Interviewer: What chemical problem does this site pose for a binder?

Designer: It mixes greasy and charged surface at close quarters. The target is UPF0225 protein G3446_18985, from bacteria. One stretch offers aromatic and nonpolar side chains such as Trp54, Trp71, Tyr97, Leu106 and Phe126, while Asp62, Asp66, Glu108, Asp125 and Asp129 sit among them. A binder has to cover the first group without leaving the second unanswered.

Interviewer: Here are the two chains we start from, the second being a nanobody.

Target: MKTAACPCGSGSAYADCCGRFIDAQAIPETAEDLMRSRYVAYAKARTCYLSATWHPSTRPADLSPDPAIRWIGLKILSSEAGGPADSQGWVEFVARYKVQGRAHRLQERSYFLREQGRWLYVSGDFGAD

Starting binder: QVQLQESGGGLVQAGGSLRVSCAASGRTSDLRVMAWFRQAPGKEREFLAAMRIIGVKYYGDSVRGRFTISRDYAKNSVDLQLDGLRPEDTAVYYCAAGLSSWGARNVDSYAYWGQGTQVTVSS

This is the structural model for those sequences.
Amino acid sequence: MKTAACPCGSGSAYADCCGRFIDAQAIPETAEDLMRSRYVAYAKARTCYLSATWHPSTRPADLSPDPAIRWIGLKILSSEAGGPADSQGWVEFVARYKVQGRAHRLQERSYFLREQGRWLYVSGDFGAD
Amino acid sequence: QVQLQESGGGLVQAGGSLRVSCAASGRTSDLRVMAWFRQAPGKEREFLAAMRIIGVKYYGDSVRGRFTISRDYAKNSVDLQLDGLRPEDTAVYYCAAGLSSWGARNVDSYAYWGQGTQVTVSS
Repeated sequence: MKTAACPCGSGSAYADCCGRFIDAQAIPETAEDLMRSRYVAYAKARTCYLSATWHPSTRPADLSPDPAIRWIGLKILSSEAGGPADSQGWVEFVARYKVQGRAHRLQERSYFLREQGRWLYVSGDFGAD
Repeated sequence: QVQLQESGGGLVQAGGSLRVSCAASGRTSDLRVMAWFRQAPGKEREFLAAMRIIGVKYYGDSVRGRFTISRDYAKNSVDLQLDGLRPEDTAVYYCAAGLSSWGARNVDSYAYWGQGTQVTVSS
């Protein structure tokens, strides 16, 4: 649905939430906003957005979103720093996805840097449990 | 709980190509990353390439532009296409799999390893 809630789970419509960053000109002001938007970009296969928001030091040589993965939910667990006045931040979350009809869960604590006014994804650790 | 089996190694002339495959079986749903390493006699294991569950690929500096990692979900396998092979690429090629993608270039981040497949490049 074009007016459906944002896949990031914020409760806002996509166009008023992550769509501002992915489809329009707004820039995420916090690491959490960037993290939510990158989750949605994976869900919508927006590869250019993912690459443009990746820190150059860790940007992959070849980003191929996996079409077999259907992202079905995101929950933010915590944030450390990453606010509008910070230059770095951490966001821990759980993302849920399906592959071949089976549901799976990814927990990651992602690290972000702010450079020249833009938050960029640097790295993350997907928890085993 | 996860078993990895490499295949596709062999003898090839310099400048040639080879494709190595890694099939994963067992409890693979918890895997987050699969990778290829190699080890030549008398050398430490060297990172070649890794692929995270989310489709992100990483390459070692020595092989960037020559090797390509890819995944086949139907076979639950990760392949490494080896192009432009040189005698210095001669090694045992190992598949590895991990429960976390953190430190994907680090051998210590991988819980599961295959037994290896020999690649020999003649001059």

Designer: One caution: the structures and the binding effects we discuss are all computed, plausible estimates from a structure prediction model rather than laboratory measurements.

Interviewer: The first mutation is D30N, in the binder's CDR1. What does Asp30 touch beforehand?

Designer: Nothing we can name, because the model doesn't settle on a placement for the starting binder. With Asn30, predicted affinity is essentially unchanged, and the placement stays unsettled. The contacts can't say why, and the starting design remains the current lead.

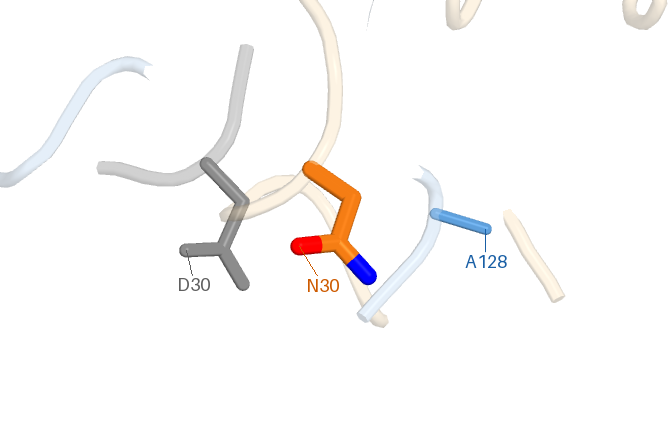
D30N, with the old side chain in gray, the new one in orange and the target's Ala128 in blue. The close-ups each come from a single predicted structure, whose polar contacts are dashed; the discussion ignores those that don't recur across predictions.

Interviewer: The next variant pairs R32W in CDR1 with W102R in CDR3. What changes?

Designer: Again the old residues have no dependable contacts. Predicted affinity is higher, and this variant becomes the current lead. Trp32 now lies against the target's Leu106, Glu108 and Phe126, while Arg102 makes light contact with Ser123, Gly124 and Asp125. A broad aromatic ring probably suits Leu106 and Phe126 better than a charged chain does, though the two mutations aren't separated.

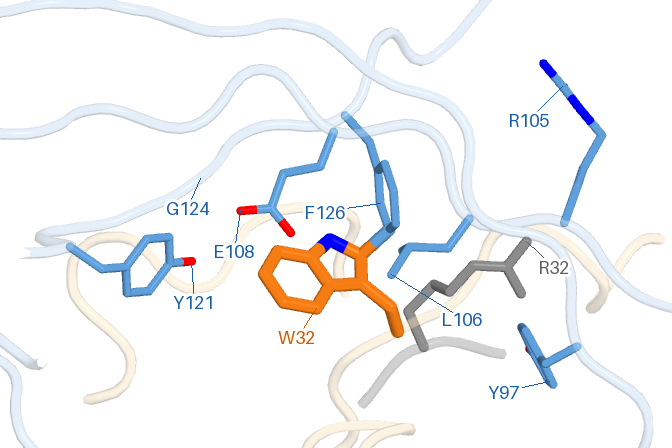
R32W beside the target's Leu106, Glu108 and Phe126.

Interviewer: Now W32Y together with L99R, which is in CDR3.

Designer: Trp32 has the contacts just described, and Leu99 lightly touches Phe126 and Ala128. This variant is predicted to bind about as well as the current lead, which stays in place. Tyr32 keeps its predecessor's neighbors and adds a hydrogen bond to Glu108. Arg99 packs against Phe126 and forms a backbone-to-backbone hydrogen bond with it. Elsewhere, the binder's Lys57 loses its packing on Asp62 and Tyr73 its packing on Ile69, which may offset the gains.

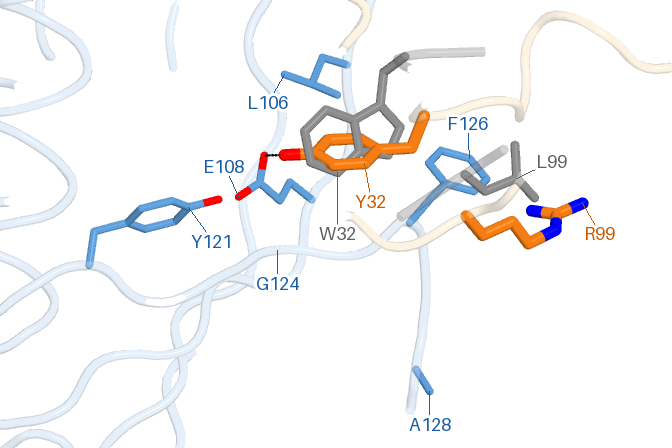
W32Y and L99R near the target's Leu106, Glu108 and Phe126.

Interviewer: And W32Y with L99M instead, from the same lead?

Designer: The old contacts are the same, and once more there is no real shift in predicted affinity, so the lead doesn't change. Tyr32 rests on Leu106 and Phe126 but no longer on Glu108. Met99 forms the same backbone hydrogen bond with Phe126 that Arg99 did. Since that bond doesn't use the side chain, position 99 may tolerate quite different residues.

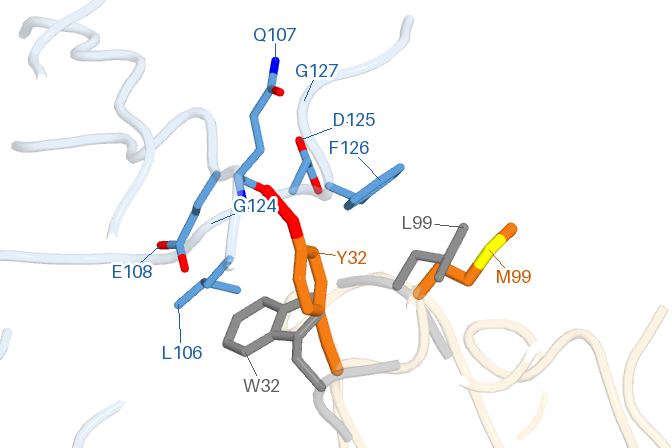
W32Y and L99M near the target's Leu106 and Phe126.

Interviewer: Three mutations next: S29L in CDR1, K57G in CDR2 and R102L in CDR3.

Designer: Ser29 lightly touches the target's Arg105. Lys57 packs on Asp62 and shares a backbone hydrogen bond with it, and Arg102 sits lightly by Ser123, Gly124 and Asp125. Predicted affinity decreases by a large margin, and the current lead is kept. The model no longer finds a settled placement, so there are no new contacts to read. One likely factor is that K57G and R102L both remove positive charge near acidic residues, but the three mutations can't be told apart.

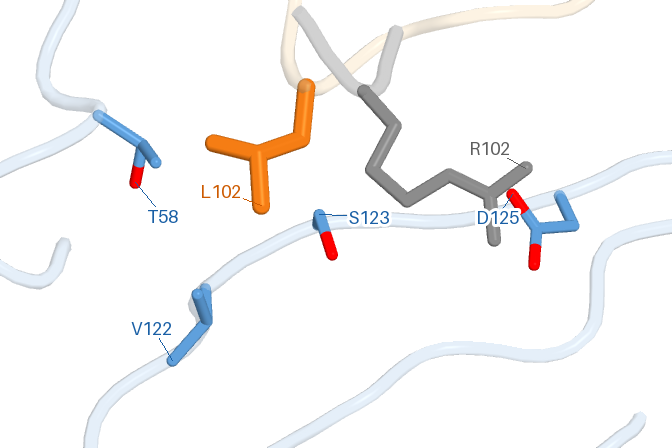
R102L, laid onto the earlier design's pose, near the target's Ser123 and Asp125.

Interviewer: L99R returns, this time with S101T, also in CDR3. Trp32 stays. What happens?

Designer: Leu99 has only its light contacts with Phe126 and Ala128, and Ser101 just grazes Gly124. The pair is predicted to strengthen binding, and it becomes the current lead. Arg99 makes the backbone hydrogen bond with Phe126. Thr101 bonds to Gly124 through its own backbone and also through its side chain, and it packs on Phe126. Threonine keeps serine's hydroxyl and adds a methyl group, which plausibly helps against that ring.

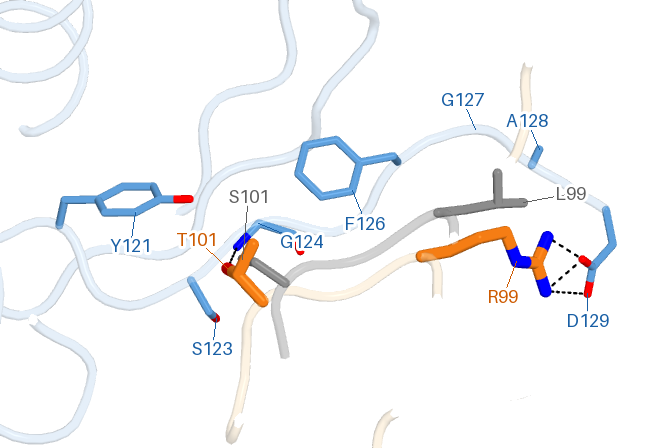
S101T and L99R along the target's Gly124 and Phe126.

Interviewer: Next is a single mutation in CDR2, Y58H. What does Tyr58 do?

Designer: It packs on the target's Pro60. With histidine there, predicted affinity is lower, so Tyr58 stays. His58 still reaches Pro60, but its smaller, more polar ring probably covers the proline less well. The rest is mixed: Arg27 gains a salt bridge with Asp129, Asp30 ends up close to that same negative charge, and Ile53 loses its contact with Tyr97.

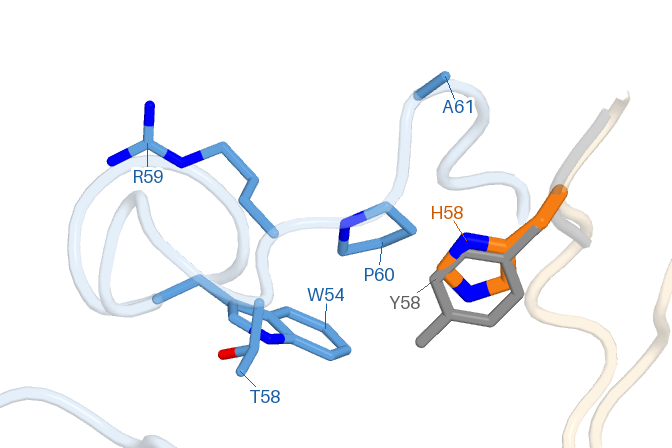
Y58H beside the target's Pro60.

Interviewer: Then I54T, also in CDR2.

Designer: Ile54 lies against the target's Tyr42 and Trp71. Predicted affinity barely moves, and the lead keeps Ile54. Thr54 holds both contacts. Around it, Tyr73 now packs on Ala68 and Gln100, and Arg102 packs on Ser123. Threonine is close to isoleucine in shape and still has a methyl group, which may be why the swap is tolerated.

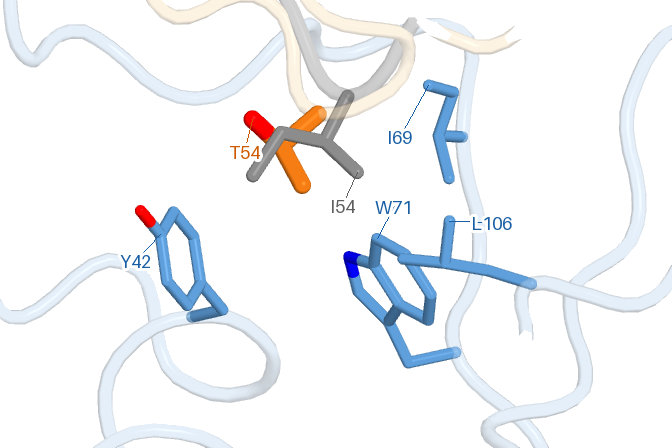
I54T against the target's Tyr42 and Trp71.

Interviewer: Three CDR2 mutations at once: R52Y, I54R and V56F.

Designer: Arg52 forms a salt bridge with the target's Glu108, Ile54 has its place on Tyr42 and Trp71, and Val56 packs among Trp54, Pro60 and Leu63. Together the changes are predicted to weaken binding, and the lead stands. No dependable placement comes out, so the new contacts are unknown. A long charged chain at 54 seems a poor match for two aromatic rings, but the blame can't be divided.

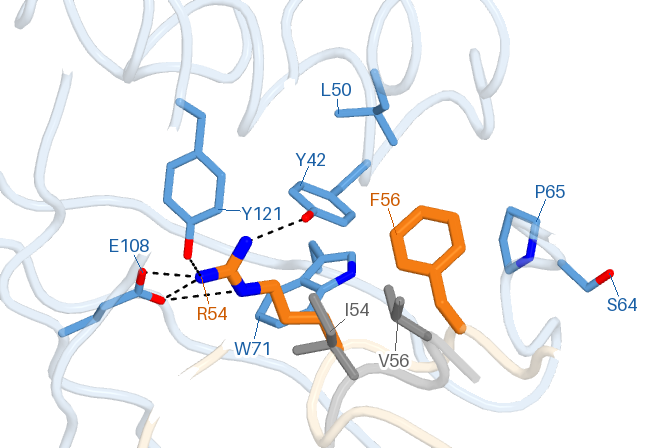
I54R and V56F in the region of the target's Tyr42 and Trp71.

Interviewer: Another trio: W32Y, I54T and V56P.

Designer: In the current lead, Trp32 only lightly touches Phe126, while Ile54 and Val56 have the contacts I just gave. Predicted affinity increases, and all three mutations are carried forward. Tyr32 packs on Leu106 and Phe126. Thr54 keeps Tyr42 and Trp71 and adds a backbone-to-backbone hydrogen bond with Asp66. Pro56 stays on Trp54, Pro60 and Leu63 and also reaches Tyr42. Arg52 now packs on Trp54 and Tyr121, and Tyr73 on Ala68, though Ile53 loses Tyr97. A compact, nonpolar proline probably suits that greasy corner, but the gain belongs to the trio.

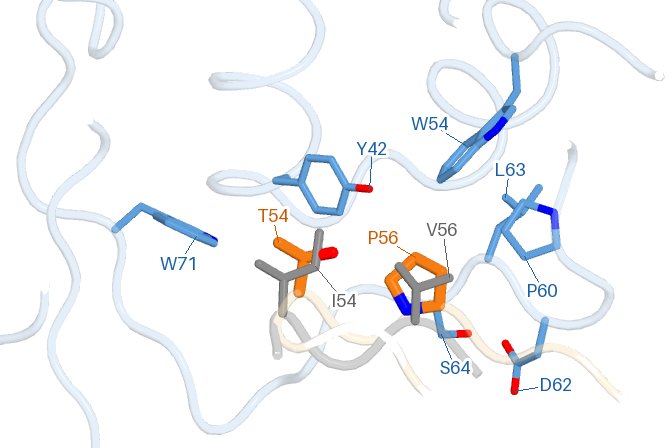
I54T and V56P among the target's Tyr42, Trp54, Pro60, Leu63 and Trp71.

Interviewer: Now I53P, alone, next door in CDR2.

Designer: Ile53 makes only light contact with the target's Asp66, Ile69, Tyr97 and Leu106. The mutation is predicted to strengthen binding, and Pro53 joins the current lead. It packs on Leu106 and Phe126, a sensible match of nonpolar surfaces. Arg27 gains packing and a salt bridge with Asp129, and Asp30 a hydrogen bond to Tyr97. In exchange, Tyr32 gives up Leu106 and Phe126, and Lys57 its packing on Asp62.

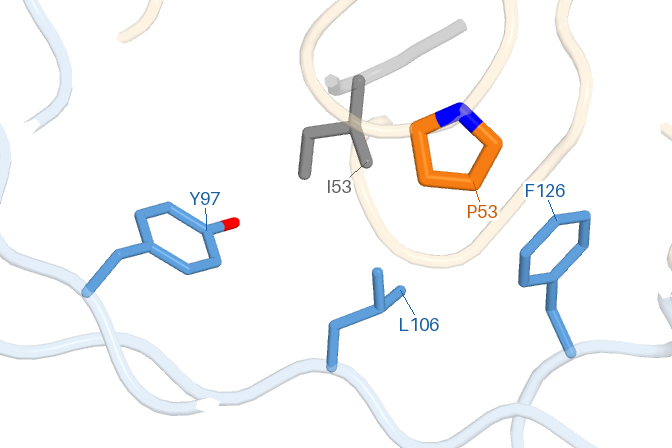
I53P facing the target's Leu106 and Phe126.

Interviewer: T54R and T101F come as a pair. What is at stake?

Designer: Thr54 lightly touches the target's Asp66, Ile69 and Trp71. Thr101 has its backbone and side-chain hydrogen bonds to Gly124 and its packing on Phe126. Predicted affinity falls sharply, and both threonines stay. The model gives no settled placement for the variant. Phenylalanine can't replace the side-chain hydrogen bond, a likely part of the loss, though T54R came along with it.

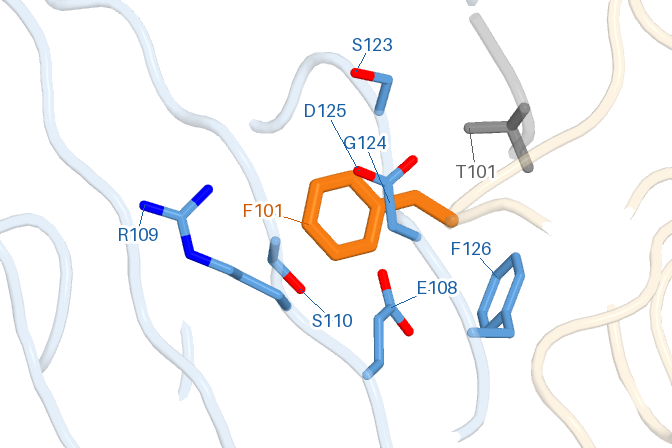
T101F, laid onto the earlier design's pose, near the target's Gly124 and Phe126.

Interviewer: And P56K with K57Y?

Designer: Pro56 packs on Tyr42, Trp54, Pro60 and Leu63. Lys57 has backbone hydrogen bonds with Ala61 and Asp62, plus a salt bridge to Asp62. Predicted affinity is much lower, and the lead is unchanged. Here too the placement is lost. Tyrosine has no positive charge to pair with Asp62, which may matter, but the two mutations aren't isolated.

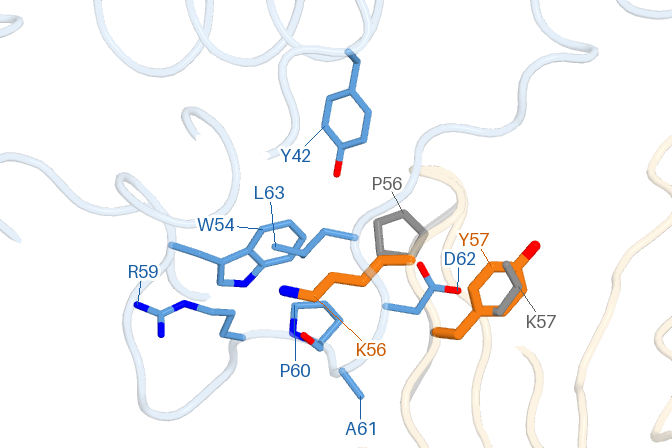
P56K and K57Y, laid onto the earlier design's pose, near the target's Trp54, Pro60 and Asp62.

Interviewer: Three small-looking changes: D30E, P56A and G98A, the last in CDR3.

Designer: Asp30 hydrogen-bonds to Tyr97, Pro56 has its nonpolar corner, and Gly98 has no lasting contact. The variant is predicted to weaken binding severely, so none of the three is kept. Glu30 and Ala98 make no lasting contact, and Ala56 holds only Pro60, perhaps because it is smaller than proline. Arg27 loses Asp129 and Arg52 loses Trp54. Tyr32 does regain Leu106 and Phe126 and bonds to Glu108, so the contacts don't fully explain so large a drop.

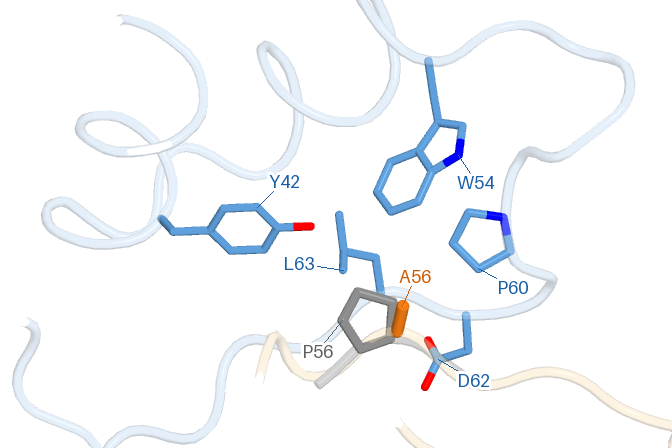
P56A near the target's Tyr42, Trp54, Pro60 and Leu63.

Interviewer: Then D30F with R52L.

Designer: Asp30 has that hydrogen bond to Tyr97, while Arg52 packs on Trp54 and Tyr121 and hydrogen-bonds to Tyr121. Predicted affinity is higher, and the pair enters the lead. Phe30 packs on Tyr97 and His104, Leu52 keeps Trp54, and Tyr58 now also packs on Thr58. Nonpolar side chains probably suit these aromatic neighbors, even at the cost of two hydrogen bonds.

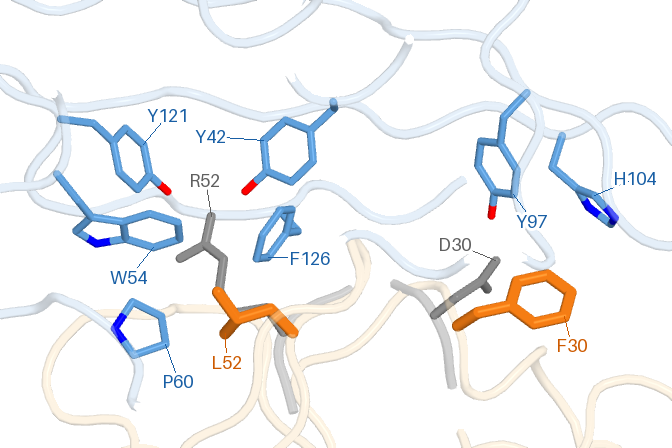
R52L and D30F near the target's Trp54, Tyr97, His104 and Tyr121.

Interviewer: So which design stands as the best overall?

Designer: This last variant does. Its predicted affinity is far higher than the starting design's, and the model now places it confidently.

Final binder: QVQLQESGGGLVQAGGSLRVSCAASGRTSFLYVMAWFRQAPGKEREFLAAMLPTGPKYYGDSVRGRFTISRDYAKNSVDLQLDGLRPEDTAVYYCAAGRSTRGARNVDSYAYWGQGTQVTVSS

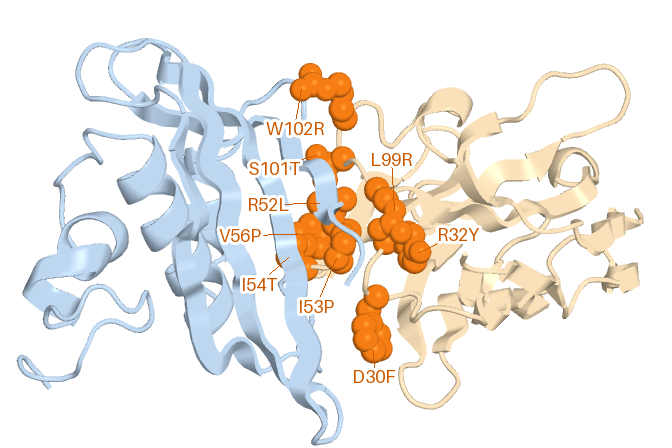
The whole final complex, with the target in pale blue, the binder in pale orange and the side chains that differ from the start as orange spheres.

Interviewer: What does this target want from a binder?

Designer: The predictions favor a CDR2 that is mostly compact and nonpolar. Pro53, tested alone, covers Leu106 and Phe126. Pro56 fills the corner formed by Tyr42, Trp54, Pro60 and Leu63, and variants with phenylalanine, lysine or alanine there all rank lower, though always alongside other mutations. Position 54 wants something small such as threonine; arginine appears in two weaker variants. Leu52 on Trp54 and Phe30 on Tyr97 and His104 look favorable, but they arrived together.

Charge belongs where the acids are. Lys57 pairs with Asp62 and Arg27 with Asp129, and both variants that replace Lys57 drop steeply, again in combinations. Arg102, by Ser123, is best kept on similar, unisolated evidence. Tyr58 is preferred over histidine in a direct test.

In CDR3, Thr101 suits Gly124 and Phe126 by combining a hydroxyl with a little nonpolar surface, while position 99 works largely through its backbone. What to avoid, then, is long charged chains against the aromatic patch, and losing the positive charge that faces Asp62.